Designing a minibinder against RodZ

A tryptophan on a beta strand is the most distinctive residue of this binding site, with a phenylalanine, several glycines and a few charged side chains around it. The target is the cytoskeleton protein RodZ from an unclassified Candidatus Accumulibacter, and the sequence may represent just one domain. The binder is a 69-residue minibinder. All structures here are computed models, so read every effect on binding as a prediction and not a measurement.

Target sequence: MLAPPGPSAAAAPANPAGAVVQSPGGQSQGAATINTPPAAVGDTLRLRFAEAAWIEVLDGRGEVLSTGFKPASSQQEITGQPPFSLVVGNARNVTVEYKGKTIDLESHTSKGVARLTVK

Starting binder: GSTTISNYKFETEDNTIFIQLKEEDGILKVTGMIFADDGKTVYLEEEASSDEDIDEIAEEAKEKLKKAL

Predicted complex (target, then binder):
Amino acid sequence: MLAPPGPSAAAAPANPAGAVVQSPGGQSQGAATINTPPAAVGDTLRLRFAEAAWIEVLDGRGEVLSTGFKPASSQQEITGQPPFSLVVGNARNVTVEYKGKTIDLESHTSKGVARLTVK
Amino acid sequence: GSTTISNYKFETEDNTIFIQLKEEDGILKVTGMIFADDGKTVYLEEEASSDEDIDEIAEEAKEKLKKAL
Repeated sequence: MLAPPGPSAAAAPANPAGAVVQSPGGQSQGAATINTPPAAVGDTLRLRFAEAAWIEVLDGRGEVLSTGFKPASSQQEITGQPPFSLVVGNARNVTVEYKGKTIDLESHTSKGVARLTVK
Repeated sequence: GSTTISNYKFETEDNTIFIQLKEEDGILKVTGMIFADDGKTVYLEEEASSDEDIDEIAEEAKEKLKKAL
């Protein structure tokens, strides 16, 4: 399980309620949302399907973000960490946009299936 | 209702075949595609009863796609 272990907290007597930090707490208490997330930032792929098509999308961590048939006249947005690995069946009828640009699937298509990395 | 989706992927030396069975409201929708090494694509779409064995339906769809190619 992913829960952090807490057992060593036998330290004791919980400070009484209201135990207090005497720091000159002059700084914006609790306003510091400086919990900067790790540098992991998700990017978004946009896919448009003119006809039914097959997709498989993995992100840079190897997670499967989407897989299966997508219907004609549909769209999907997928968010994850680059680089993305894409497998697209019926690639001629699928459009992929990333960072506002259309990704060229045709040059990565063999036997009707596009296989490429988008980063 | 509930929706159940089963995906099948068959690869041979020359073909890739994708099949999906989607069960909705007692109806099983069968969708499939076969891609040949020359870029030819055949698409299959049919319906079956949800009372049937889905593995058998997927095998039949695979054979239909191979024959149509």

The binder initially meets the target with three strands. On the first, N7 rests against target W54 and K9 forms a salt bridge with target E56. On the second, F18 also touches W54, while Q20 lies against target F69. On the third, T31 contacts F69, M33 contacts target A52 and F69, and F35 covers target G89, N90, G112 and V113. In the following loop, D37 leans on target K111. This design is the first running best, against which candidates are compared until one replaces it.

The first candidate changes F to L at position 18 and F to Y at position 35, and is predicted to impair binding. The original rings sit against target W54 and the patch around G89, but the variant has no reliable placement on the target. Leucine may be a poor substitute for a ring beside tryptophan, although this pair cannot separate the two effects.

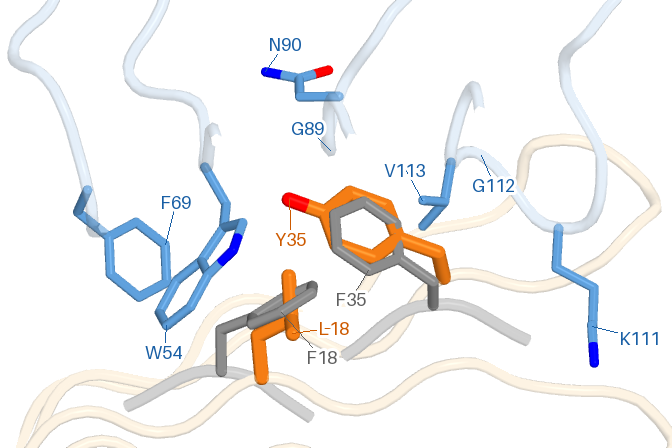
F to L at 18 and F to Y at 35 near target W54, F69 and G89, with old side chains gray, new ones orange and target residues blue. Dashes in these pictures mark polar contacts in a single prediction; the text follows the consensus of the predictions, so the two can differ.

With F to Y at position 35 alone, predicted binding is about unchanged. Tyrosine keeps the contacts with target G89, N90 and V113, though not G112. The added hydroxyl seems tolerable here, which casts suspicion on L18 in the previous pair. The starting design stays.

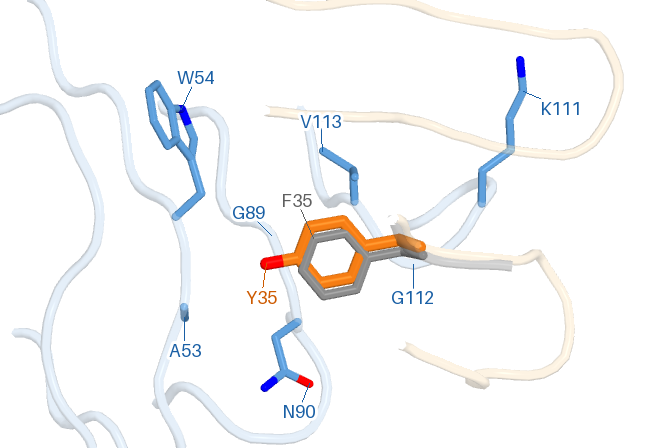
F to Y at 35 beside target G89, N90 and V113.

Combining F to R at position 35 with D to A at position 37 is expected to hurt. No dependable complex emerges to show what replaces their contacts. The pair puts a positive charge on an uncharged patch and removes a negative one beside target K111, and either could be costly.

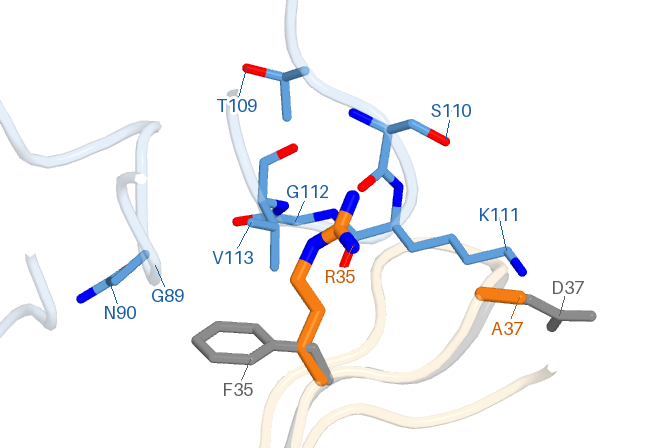
F to R at 35 and D to A at 37 near target G89, N90 and K111.

Next come E to K at position 11 and F to P at position 18, and predicted affinity is lower. Binder E11 originally grazes target R115, and F18 lies against W54. The new pose is uncertain. Lysine could repel the arginine, while proline removes both the aromatic ring and a backbone NH that a strand normally uses for pairing.

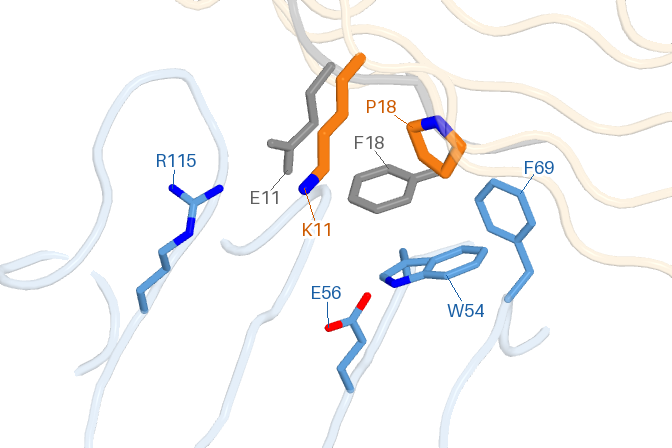
E to K at 11 and F to P at 18 with target W54, E56, F69 and R115.

E to Q at position 11, together with I to V at position 19, leaves predicted binding essentially as it is. Glutamine brushes target R115 just as glutamate does. Binder I19, on the second strand, has no persistent target contact, and valine only skims F69. Both positions appear marginal in this pose, and neither mutation is kept.

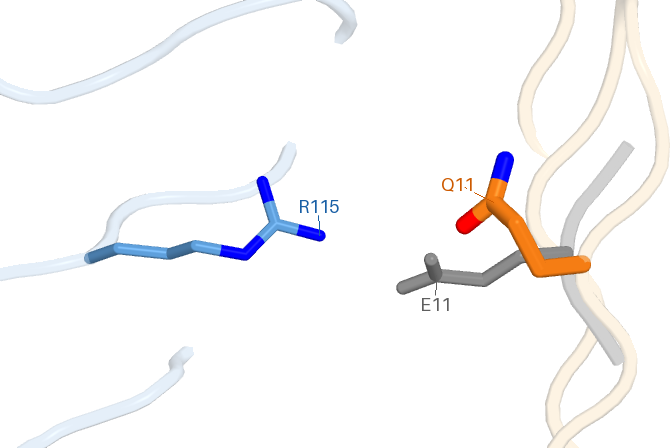
E to Q at 11 beside target R115.

For Y to P at position 43, the computed effect is neutral. Neither residue holds a lasting contact with the target from this spot on the binder's fourth strand. That may explain the indifference, although proline is generally risky in a sheet. The tyrosine stays.

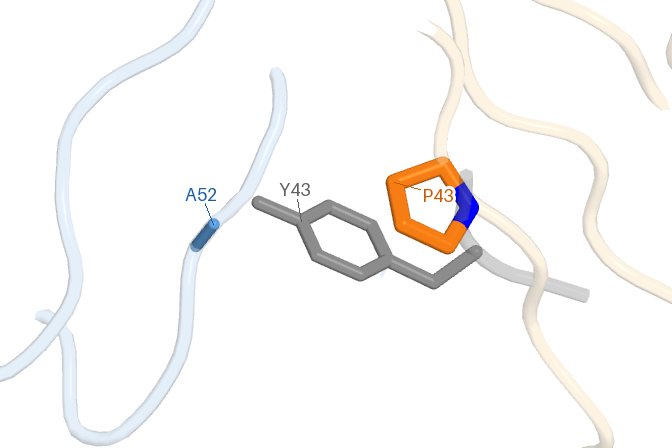
Y to P at 43 near target A52.

Changing E to V at position 11 makes no real difference to predicted affinity. The faint contact with target R115 disappears. Elsewhere, binder D37 gains a salt bridge with target K111, and M33 lets go of A52. The glutamate apparently contributes little at this stage, and valine is not adopted.

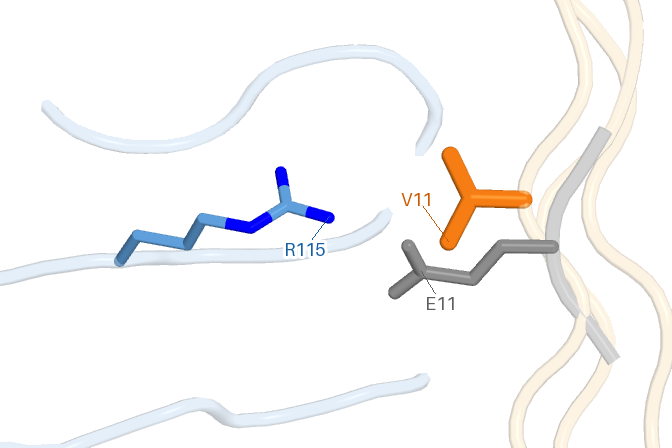
E to V at 11 beside target R115.

N to Y at position 15 is predicted to improve binding. Neither side chain at this second-strand position touches the target consistently, and the contact between binder M33 and target A52 is lost, so the contacts do not explain the gain. Tyrosine generally suits strands better than asparagine and might steady the sheet. This candidate becomes the running best.

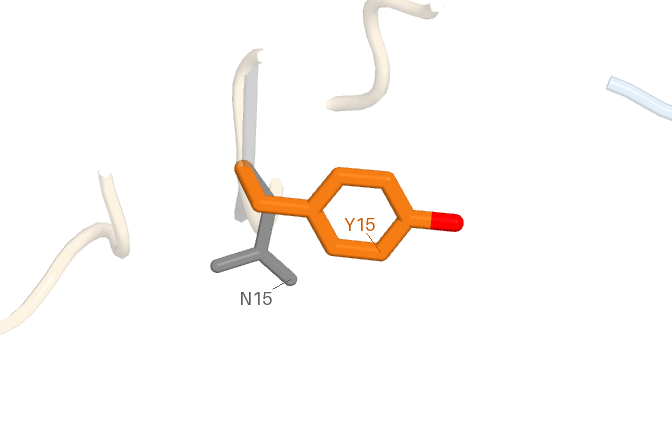
N to Y at 15, with no target residue close enough to be drawn.

The pair T to S at position 12 and F to H at position 18 is computed to be strongly unfavorable. Binder T12 is a loop residue with no regular target contact, whereas F18 now nestles against target W54, F69 and V113. The variant cannot be placed with confidence. A smaller, more polar ring in that hydrophobic setting is the likelier cause, though it is not tested alone.

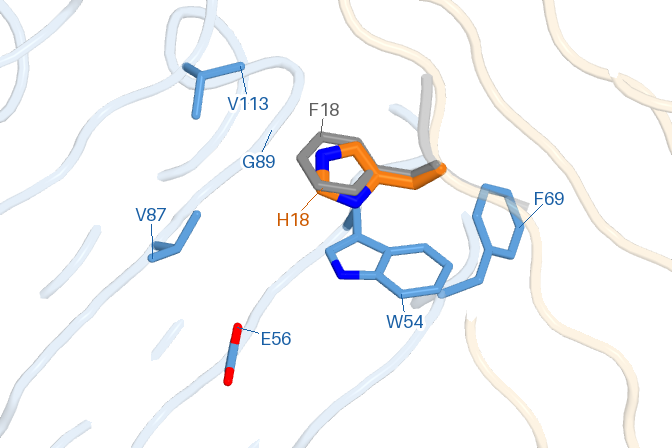
F to H at 18 among target W54, F69, V87 and V113.

With S to P at position 2 and I to T at position 5, predicted affinity is higher. These positions, in the binder's opening loop and first strand, have no sustained contact with the target before or after. The binder settles into a different pose, but no direct interaction accounts for the result. Both mutations join Y15 in the running best.

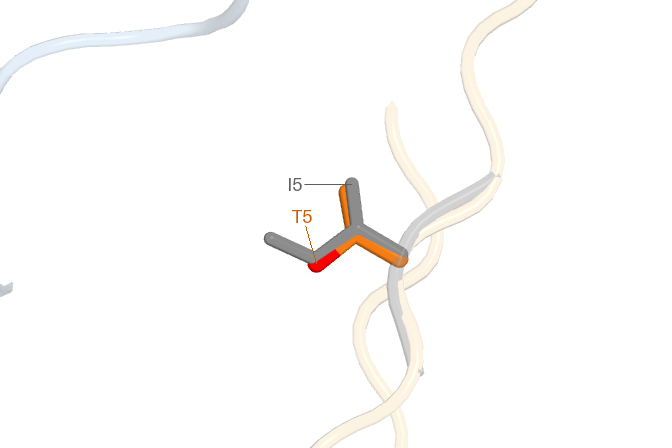
I to T at 5, with no target residue near enough to be shown.

Predicted binding is reduced by K to Y at position 9 combined with T to M at position 31. Lysine's salt bridge with target E56 gives way to a hydrogen bond from tyrosine to target R115, and the pose moves. Methionine contacts target F69, as threonine does. Losing the charge pair is a plausible cost, but the bulkier residue at 31 may also contribute.

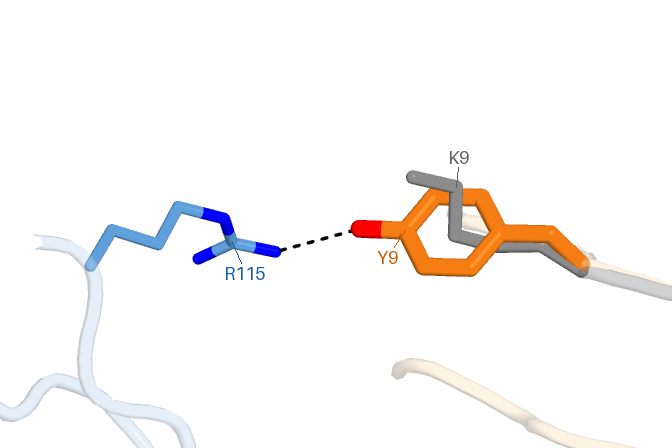
K to Y at 9 beside target R115.

K to H at position 9 with F to W at position 18 is expected to hurt badly. In the running best, K9 pairs with target E56, and F18 fits among target W54, F69, V87 and V113. The variant yields no trustworthy pose. Histidine is mostly uncharged at neutral pH, and tryptophan may be too large for the space, so both are suspects.

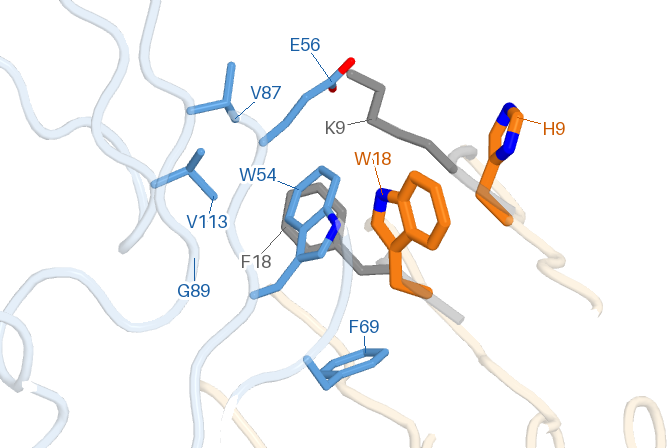
K to H at 9 and F to W at 18 with target W54, E56, F69 and V87.

F to Y at position 35 returns, now with A to E at position 36, and predicted affinity is much lower. As the binder shifts, Y35 keeps target G89 and N90 but trades G112 and V113 for F69. Position 36 goes from grazing target K111 to grazing K111 and G112. Binder T16 gains a hydrogen bond to target R115, and D37 gains others to R92 and K111, while Y43 loses a contact it has acquired with A52. New hydrogen bonds evidently do not guarantee a better prediction. Y35 was neutral in the starting design, but the background has changed, so E36 cannot take all the blame.

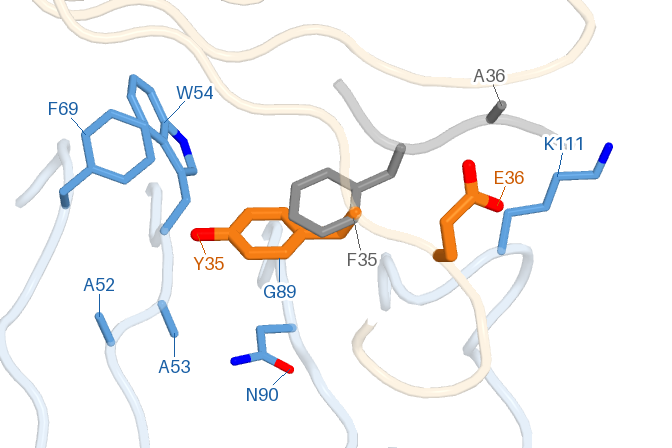
F to Y at 35 and A to E at 36 near target F69, G89, N90 and K111.

Introducing E to D at position 11 and F to L at position 35 is computed to be favorable. By this stage E11 forms a salt bridge with target R115, and aspartate pairs with both R115 and K111. Leucine retains target G89, N90 and G112 while giving up V113. The pose adjusts, adding a backbone hydrogen bond between binder T12 and target K111 and bringing binder Y43 against F69. Shorter side chains may let the sheet seat more snugly. Both mutations are carried into the new running best.

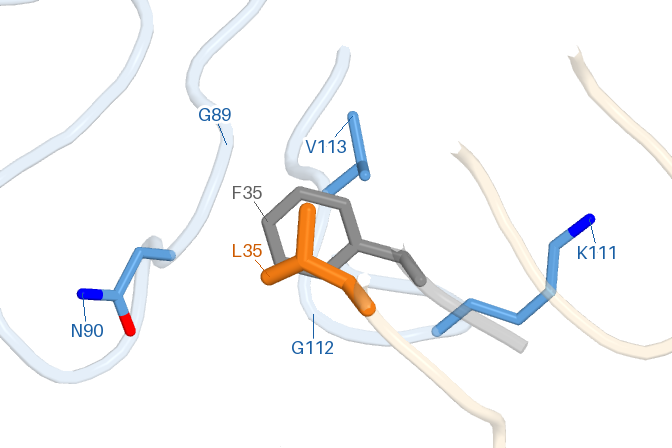
F to L at 35 against target G89, N90, K111, G112 and V113.

I to V at position 19 with L to F at position 35 is predicted to impair binding severely. Binder I19 lightly touches target W54 and F69, and valine reaches only W54. Phenylalanine regains target V113, and binder F18 picks up V87, but M33 loses a contact with N90. These modest changes do not readily explain so large a drop.

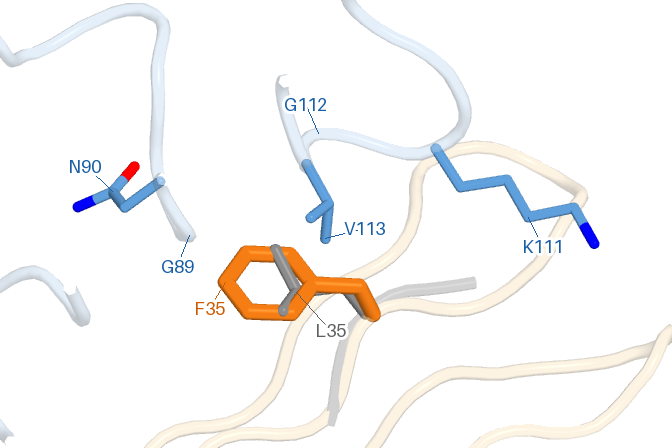
L to F at 35 beside target G89, N90, G112 and V113.

When L to F at position 35 is paired with T to V at position 41, predicted binding is sharply reduced. On the fourth strand, valine loses threonine's slight contact with target N90. The ring at 35 again reaches V113, but the pose changes, separating binder D11 from target K111 and binder Y43 from target F69.

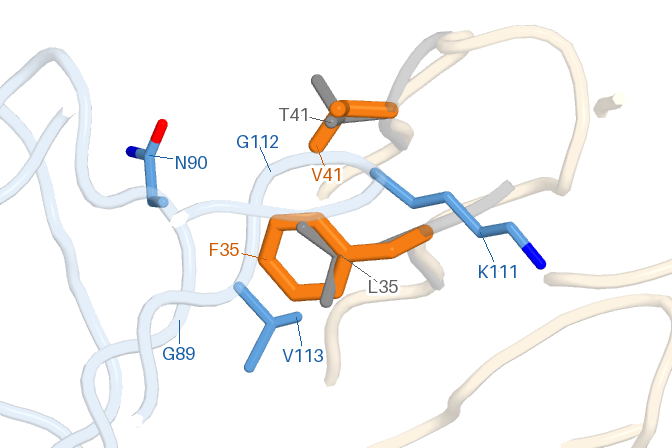
L to F at 35 and T to V at 41 near target G89, N90 and K111.

L to F at position 35 by itself gives a much lower predicted affinity. Again the ring adds target V113, the binder moves, and D11 and Y43 lose K111 and F69, respectively. This mutation alone is enough for a large loss, and it isolates the advantage of leucine when D11 is present. The larger ring probably prevents the seating that supports those other contacts. L35 stays.

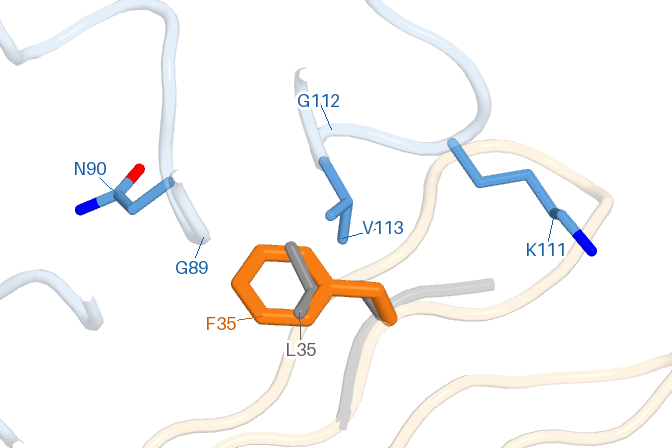
L to F at 35 with target G89, N90, K111, G112 and V113.

K to E at position 9 with E to K at position 13 leaves predicted binding roughly unchanged. In a shifted pose, binder position 9 swaps its salt bridge with target E56 for one with R115, which D11 gives up. Loop position 13 merely brushes target K111 with either charge. The alternative charge pairing may compensate for what is lost, and the running best is retained.

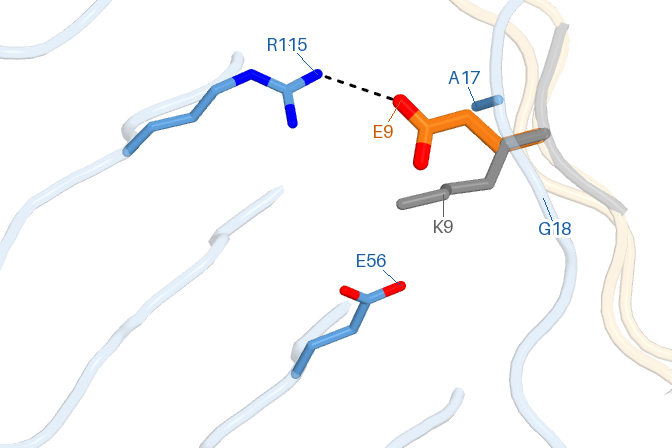
K to E at 9 near target E56 and R115.

The best design overall carries P2, T5, D11, Y15 and L35. Its predicted binding is far better than that of the starting design, and its interface is modeled with confidence.

Final binder: GPTTTSNYKFDTEDYTIFIQLKEEDGILKVTGMILADDGKTVYLEEEASSDEDIDEIAEEAKEKLKKAL

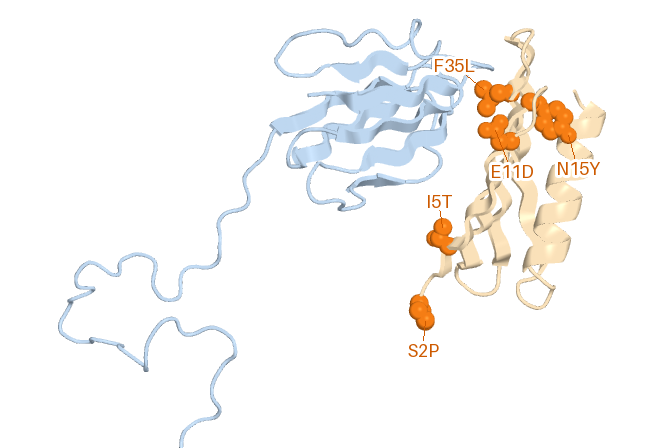
The final complex, with the target pale blue, the binder pale orange and side chains that differ from the start as orange spheres.

The predictions favor a binder sheet with phenylalanine at position 18, set against target W54, F69, G89 and V113. Every candidate replacing it with leucine, proline, histidine or tryptophan fares worse, although each carries a second mutation. Around it, binder N7 contacts W54, T16 contacts V113, and Q20, T31, M33 and Y43 gather on F69. At position 35, the models prefer a compact hydrophobic leucine over target G89, N90 and G112, and disfavor phenylalanine once D11 is in place.

At the charged edge, they favor a short acidic residue at 11 facing target K111 and R115, with T12 and D37 also meeting K111. Position 9 does best with a side chain that can form a salt bridge, either lysine with E56 or, alongside K13, glutamate with R115. Y15 and the P2 and T5 pair are favored without steady target contact. Above all, the predictions argue against disturbing F18 or adding bulk at 35 just to touch more of the target.